Q: The target is molybdenum cofactor guanylyltransferase from Cupriavidus taiwanensis.

Target sequence: MIARDDVTGLILAGGRGSRMGGTDKGLQPLHGTPMAMHTMMRLTPQVGGLMINANRNLAAYESFGVPVYTDSVPDFAGPLAGMLAGLEQCATPWMVTAPCDSPFLPTDLVARLAQAIEAEGAELAIPVTLDPDGRRQTQPVFCLMPVSALDSLVAYLSGGGRKIETWAASHRLAEVLFDDAAAFANINTLDELRAHEAR

Starting minibinder: MTKFEKLKEKFEKKFGKFLRKVEAKGGDISKEDRRRFILTKLMMEVTMSYYQAGDEPMAVEPFELLLEYLDQL

In silico complex, binder last:
Amino acid sequence: MIARDDVTGLILAGGRGSRMGGTDKGLQPLHGTPMAMHTMMRLTPQVGGLMINANRNLAAYESFGVPVYTDSVPDFAGPLAGMLAGLEQCATPWMVTAPCDSPFLPTDLVARLAQAIEAEGAELAIPVTLDPDGRRQTQPVFCLMPVSALDSLVAYLSGGGRKIETWAASHRLAEVLFDDAAAFANINTLDELRAHEAR
Amino acid sequence: MTKFEKLKEKFEKKFGKFLRKVEAKGGDISKEDRRRFILTKLMMEVTMSYYQAGDEPMAVEPFELLLEYLDQL
């Protein structure tokens, strides 16, 4: 039984933010406060503690009051480097990841991923959503994993692997359908941000 | 009382309970309790940003998330 206090949340804020003109996505305001703070708010009640992975603006992320860790492997791009840094520092048996730009992530995210691991005997769990065409879309950056996944991630990265989907698929993986695809939307442009603020 | 005012009263009661638990431990505030305090303040700041954007109705859900967190402490 995976309890809330057995899970540490990792906010992934280590990306380059190229879609927002090179700005740090986690510090882009939503209603006048940094987007990462909104994401932290949605995840905080679901976990026993939080960490942030960030590679720039460290003072700003440190001001949010949780531990901040930079990538431990140079020259890697993408979320796996941040996940590695988090797994190396995680003190609970389980870690869940979420991108810093997901201010509407489901409030039952961790509970449903944990239930699926238990029900299916899985190692990892990720959400899936349906496109308007009815096609499944995995959301692997929202991943619940045991800290023992560190070993497989080190091996994967050492072998030259860089794709989170491929790494996750190499495990017993539970895919959990969530009905609200918009809850997993990242905010990649000023127009998308403005549309969400109007909502 | 409005729904927002009821949530505010619940916040004051639950946060007060947390503070009394911290005080009862004595000595220096633990790293864990300090983080809990900081996260509470962060969640209140976010809640108020929704209030400023859309008044009381927009702030209800974030305020309820804050109260859920306080219940865990």

A: All structures and binding outcomes here are predictions from modeled complexes, not measurements.

Q: Is mutating the binder's Leu42 to Arg, Ala53 to Val and Glu68 to Gln an upgrade?

A: Yes, a predicted upgrade, and it becomes the working design. Leu42, on helix 2, lies against target Met37, Met40 and Phe64. Arginine gives up Met40 but keeps the other two and adds hydrogen bonds to target Ser63, plausibly suiting a greasy patch with a polar edge. Val53 and Gln68 still touch target His31 and Pro45, respectively. No single mutation can take the credit.

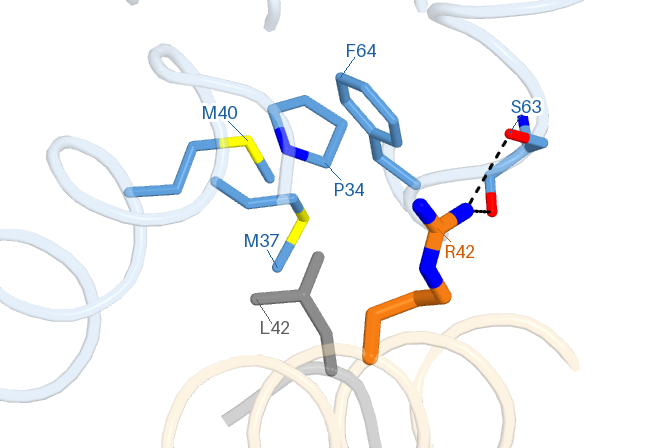
Leu42 to Arg, old side chain gray and new orange, with target residues including Met37, Ser63 and Phe64 in blue. These views use one predicted model apiece and draw its polar contacts as dashes; a bond that most other predictions lack is treated as absent in the text.

Q: Would Arg35 to Tyr, Met43 to Leu and Pro62 to Asp make it bind any differently?

A: Yes, far more weakly in the prediction, so the working design stays. Binder Arg35 normally covers target Gly65 through Pro67, Met43 meets target Met41 and Thr44, and Pro62 grazes that same methionine. The variant has no reliable placement, so contacts cannot explain the loss.

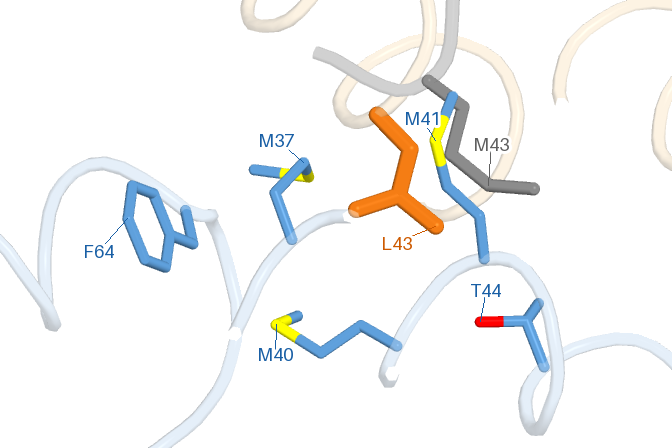
Met43 to Leu, with target Met37, Met41 and Thr44.

Q: Would a variant with Arg35 to Tyr, Ile38 to Thr and Gln52 to Asn outcompete the working design?

A: Plausibly not; they are modeled as evenly matched, and nothing is kept. Tyrosine covers the same target loop as arginine, Thr38 preserves the contact with target Gly65, and position 52 has no lasting contact either way. This loop seems to accept quite different side chains.

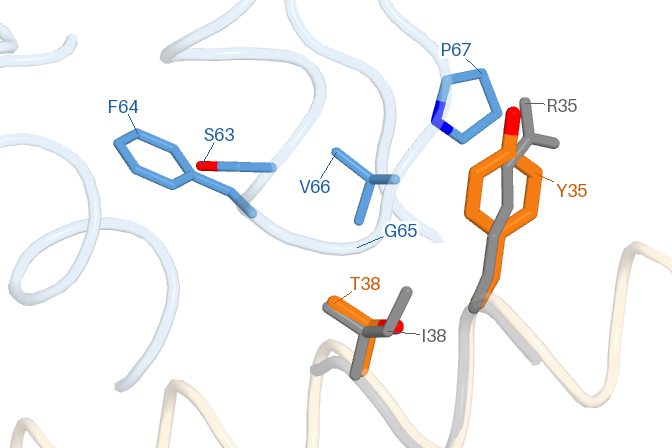
Arg35 to Tyr and Ile38 to Thr, with target Gly65, Val66 and Pro67.

Q: Is Ile38 to Lys, with Glu61 to Trp and Leu65 to Phe, an upgrade?

A: No, a large predicted downgrade. On helix 3, Glu61 forms a salt bridge with target Arg42, which uncharged tryptophan cannot replace. Position 65 leaves target Met41 and Arg42 for Arg4 and Thr44, while Lys38 only brushes the target around Gly65. Lost charge pairing and added bulk may both disturb the fit.

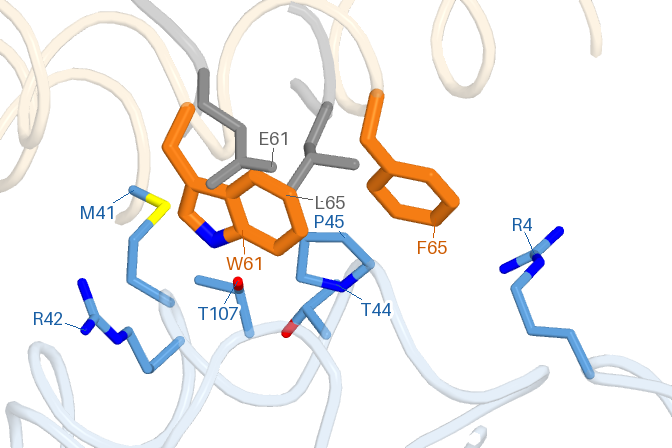
Leu65 to Phe and Glu61 to Trp, the old binder overlaid on the new pose, with target Arg42, Pro45 and Thr107.

Q: Would Ile38 to Leu, Tyr50 to His and Tyr69 to Asn change the binding?

A: Yes, it is predicted to be much weaker. Tyr50 rests on target His31 and His38, hydrogen bonding to the latter, and Tyr69 rests on target Thr44. Shorter replacements may not reach, but no dependable pose shows this, or whether Leu38 still meets target Gly65.

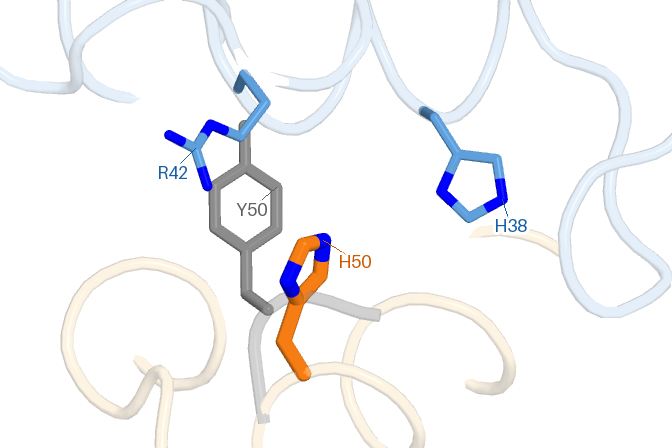
Tyr50 to His, the old binder overlaid on the new pose, with target His38 and Arg42.

Q: Would Met43 to Thr plus Gln72 to Glu outcompete the working design?

A: No, it is expected to lose badly, and its placement is uncertain. Threonine may be too short to replace methionine against target Met41 and Thr44. Gln72 hydrogen bonds to target Arg4 and the Pro45 backbone; glutamate could pair with arginine but cannot donate to a backbone carbonyl.

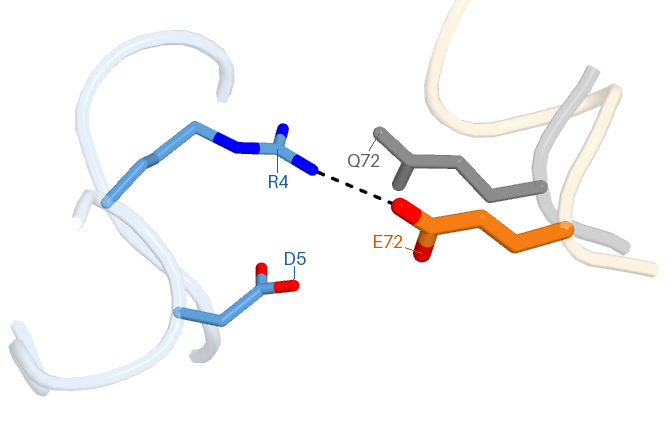
Gln72 to Glu, the old binder overlaid on the new pose, with target Arg4 and Asp5.

Q: Is combining Arg35 to Trp, Leu39 to His and Met43 to Leu an upgrade?

A: No, a steep computed downgrade. Leu39 skims a largely hydrophobic target patch including Met37, Met40 and Phe64, between the contacts of binder positions 35 and 43. Polar histidine may suit it poorly, or tryptophan may crowd the nearby loop. Without a trustworthy complex, the cause stays open.

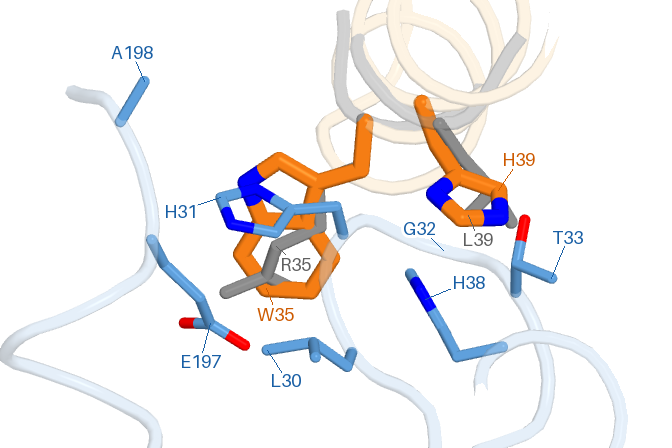
Leu39 to His and Arg35 to Trp, the old binder overlaid on the new pose, with target His31, Thr33 and His38.

Q: Would Leu39 to Phe, Val46 to Ser and Tyr50 to Ser alter the binding?

A: Yes, modeled binding is far weaker, with no settled pose. Val46 nestles among target Met37, His38 and Met41. Serines here and at position 50 remove hydrophobic and aromatic surface, a plausible cost, though the larger Phe39 could contribute.

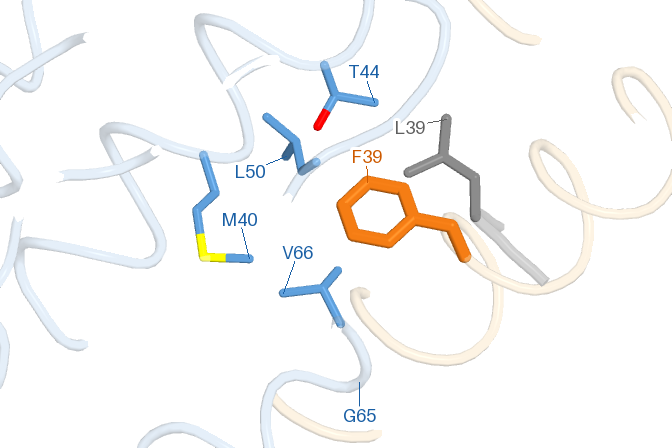
Leu39 to Phe, the old binder overlaid on the new pose, with target Met40, Thr44 and Val66.

Q: Would a variant with Phe37 to Ile, Ile38 to Thr and Met43 to Leu outcompete the working design?

A: Plausibly yes, by a slight predicted margin, and all three carry forward. Position 43 keeps target Met41 and trades Thr44 for Met37, perhaps a better hydrophobic match. Thr38 still touches target Gly65, and binder position 37 stays off the interface. Leu43 also appears in two heavy losses, so its companions evidently matter.

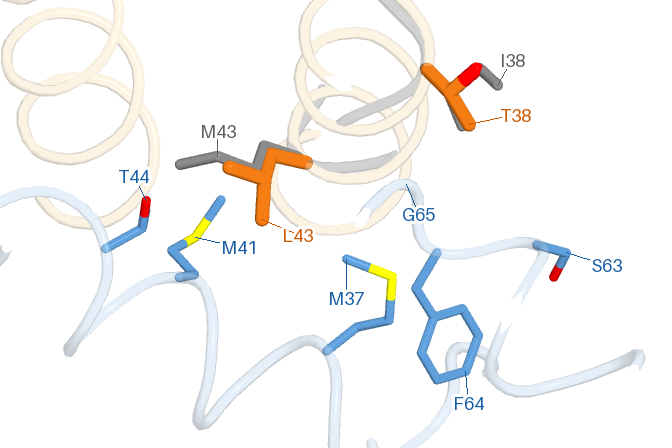
Met43 to Leu and Ile38 to Thr, with target Met37, Met41 and Gly65.

Q: Is Arg42 to Asn, with Val53 to Thr and Met58 to Asn, an upgrade?

A: No, a predicted downgrade. Asn42 still hydrogen bonds to the target backbone but no longer packs against Phe64. Thr53 stays on target His31, whereas Asn58 leaves it. These more polar or shorter side chains probably sacrifice useful packing.

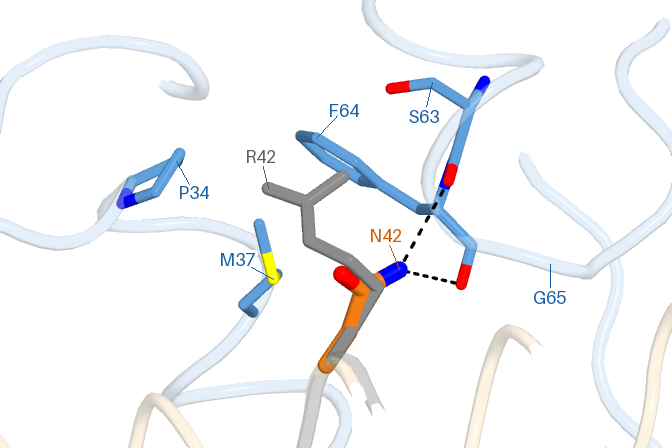
Binder Arg42 to Asn, with target Met37, Ser63 and Phe64.

Q: Would Lys10 to Gln, Arg36 to Lys and Gln72 to Arg make it bind differently?

A: No, predicted binding is essentially unchanged, so the working design stands. Positions 10 and 36 make no sustained contact. Arg72 loses the hydrogen bond to target Arg4 and puts a like charge beside it, but keeps the packing and the bond to target Pro45's backbone, which may suffice.

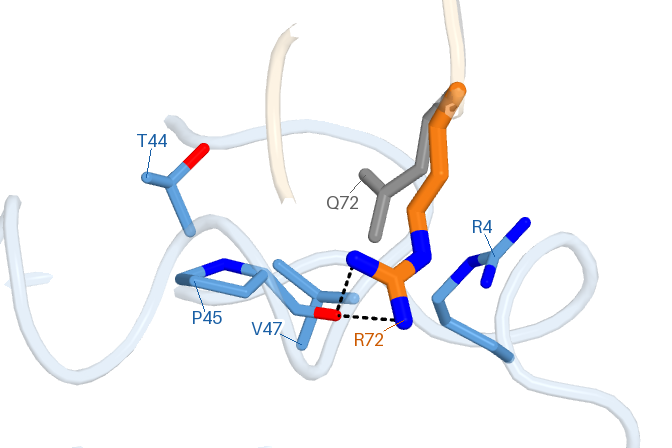
Gln72 to Arg, with target Arg4 and Pro45.

Q: Would a variant with Arg42 to His, Leu43 to Pro and Tyr50 to His outcompete the working design?

A: No, it is predicted to lose heavily, with no credible pose. Proline probably distorts helix 2 where it meets target Met37 and Met41. The histidines may also forfeit the hydrogen bonds to target Ser63 and His38.

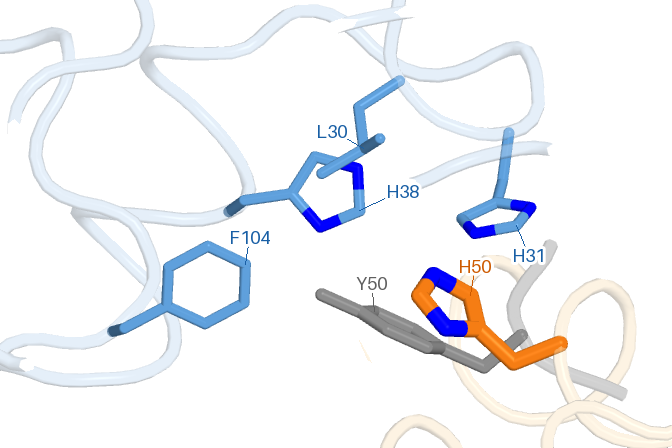
Tyr50 to His, with target His31, His38 and Phe104.

Q: Is Met58 to Gln plus Gln72 to Met an upgrade?

A: No, a slight downgrade in the model. Gln58 lets go of target His31. Met72 still lies against target Arg4 and Pro45, but lacks the amide that hydrogen bonds to them. Either loss could matter.

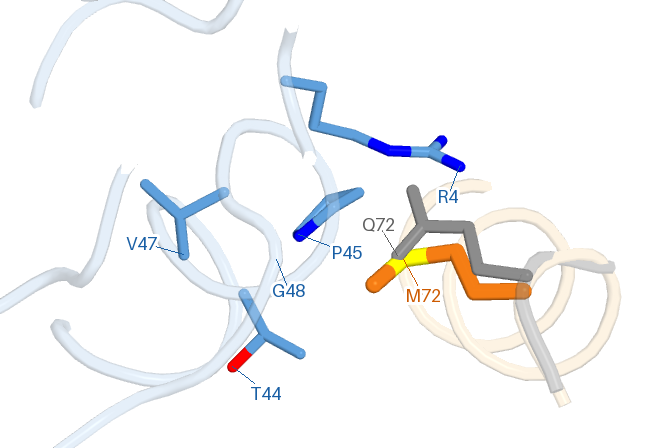
Gln72 to Met, with target Arg4, Pro45 and Gly48.

Q: Would Thr47 to Val and Pro62 to Asp change the binding?

A: Yes, it is predicted to be slightly stronger, and both join the working design. As before, position 47 grazes target Met41 and position 62 rests on it, so their contacts do not explain the gain. Elsewhere, Leu43 gains target Thr44, Leu65 gains target Thr107, and Met58 moves from target His31 to Phe104, while Ser49 loses its hydrogen bond to target Thr33. The binder may be settling a little differently.

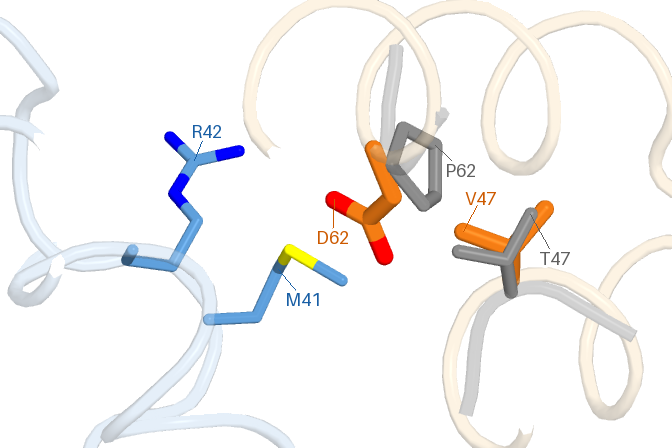
Pro62 to Asp and Thr47 to Val, with target Met41 and Arg42.

Q: Would a variant with Val53 to Tyr, Asp62 to His and Tyr69 to Ser outcompete the working design?

A: Plausibly not; the predictions are level, and this step is not kept. The three positions retain target His31, Met41 and Thr44, respectively, suggesting that neither a negative charge at 62 nor a ring at 69 is essential.

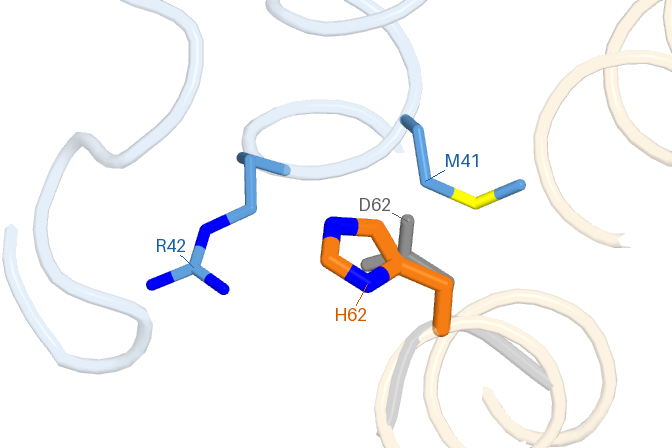
Asp62 to His, with target Met41 and Arg42.

Q: Which design is best overall?

A: The working design, predicted to bind far better than the start. It carries Phe37 to Ile, Ile38 to Thr, Leu42 to Arg, Met43 to Leu, Thr47 to Val, Ala53 to Val, Pro62 to Asp and Glu68 to Gln.

Its sequence: MTKFEKLKEKFEKKFGKFLRKVEAKGGDISKEDRRRITLTKRLMEVVMSYYQVGDEPMAVEDFELLLQYLDQL

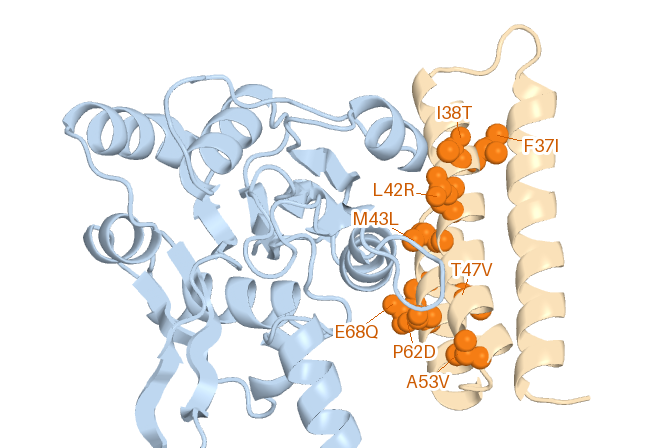
The final complex, target pale blue and binder pale orange, with side chains that differ from the start as orange spheres.

Q: What does this target want from a binder?

A: The predictions favor a hydrophobic center, with binder Leu43, Val46 and Leu65 around target Met41, Leu39 beside the target's Gly65 loop, and Tyr50 across target His31 and His38. Around it they favor long side chains that pack or pair: binder Arg42 with target Ser63 and Phe64, Met58 with target Phe104, Glu61 with target Arg42, and a hydrogen bond donor at 72 for target Pro45's backbone. Binder positions 53, 62 and 69 look more permissive.

They disfavor proline within helix 2, small polar residues at 43 or 46, replacing Tyr50, and large aromatics at 61 and 65, although each warning rests on grouped mutations. Combinations need their own check: Tyr35, Leu43 and Asp62 are each tolerated in other variants, yet together they are predicted to weaken binding severely.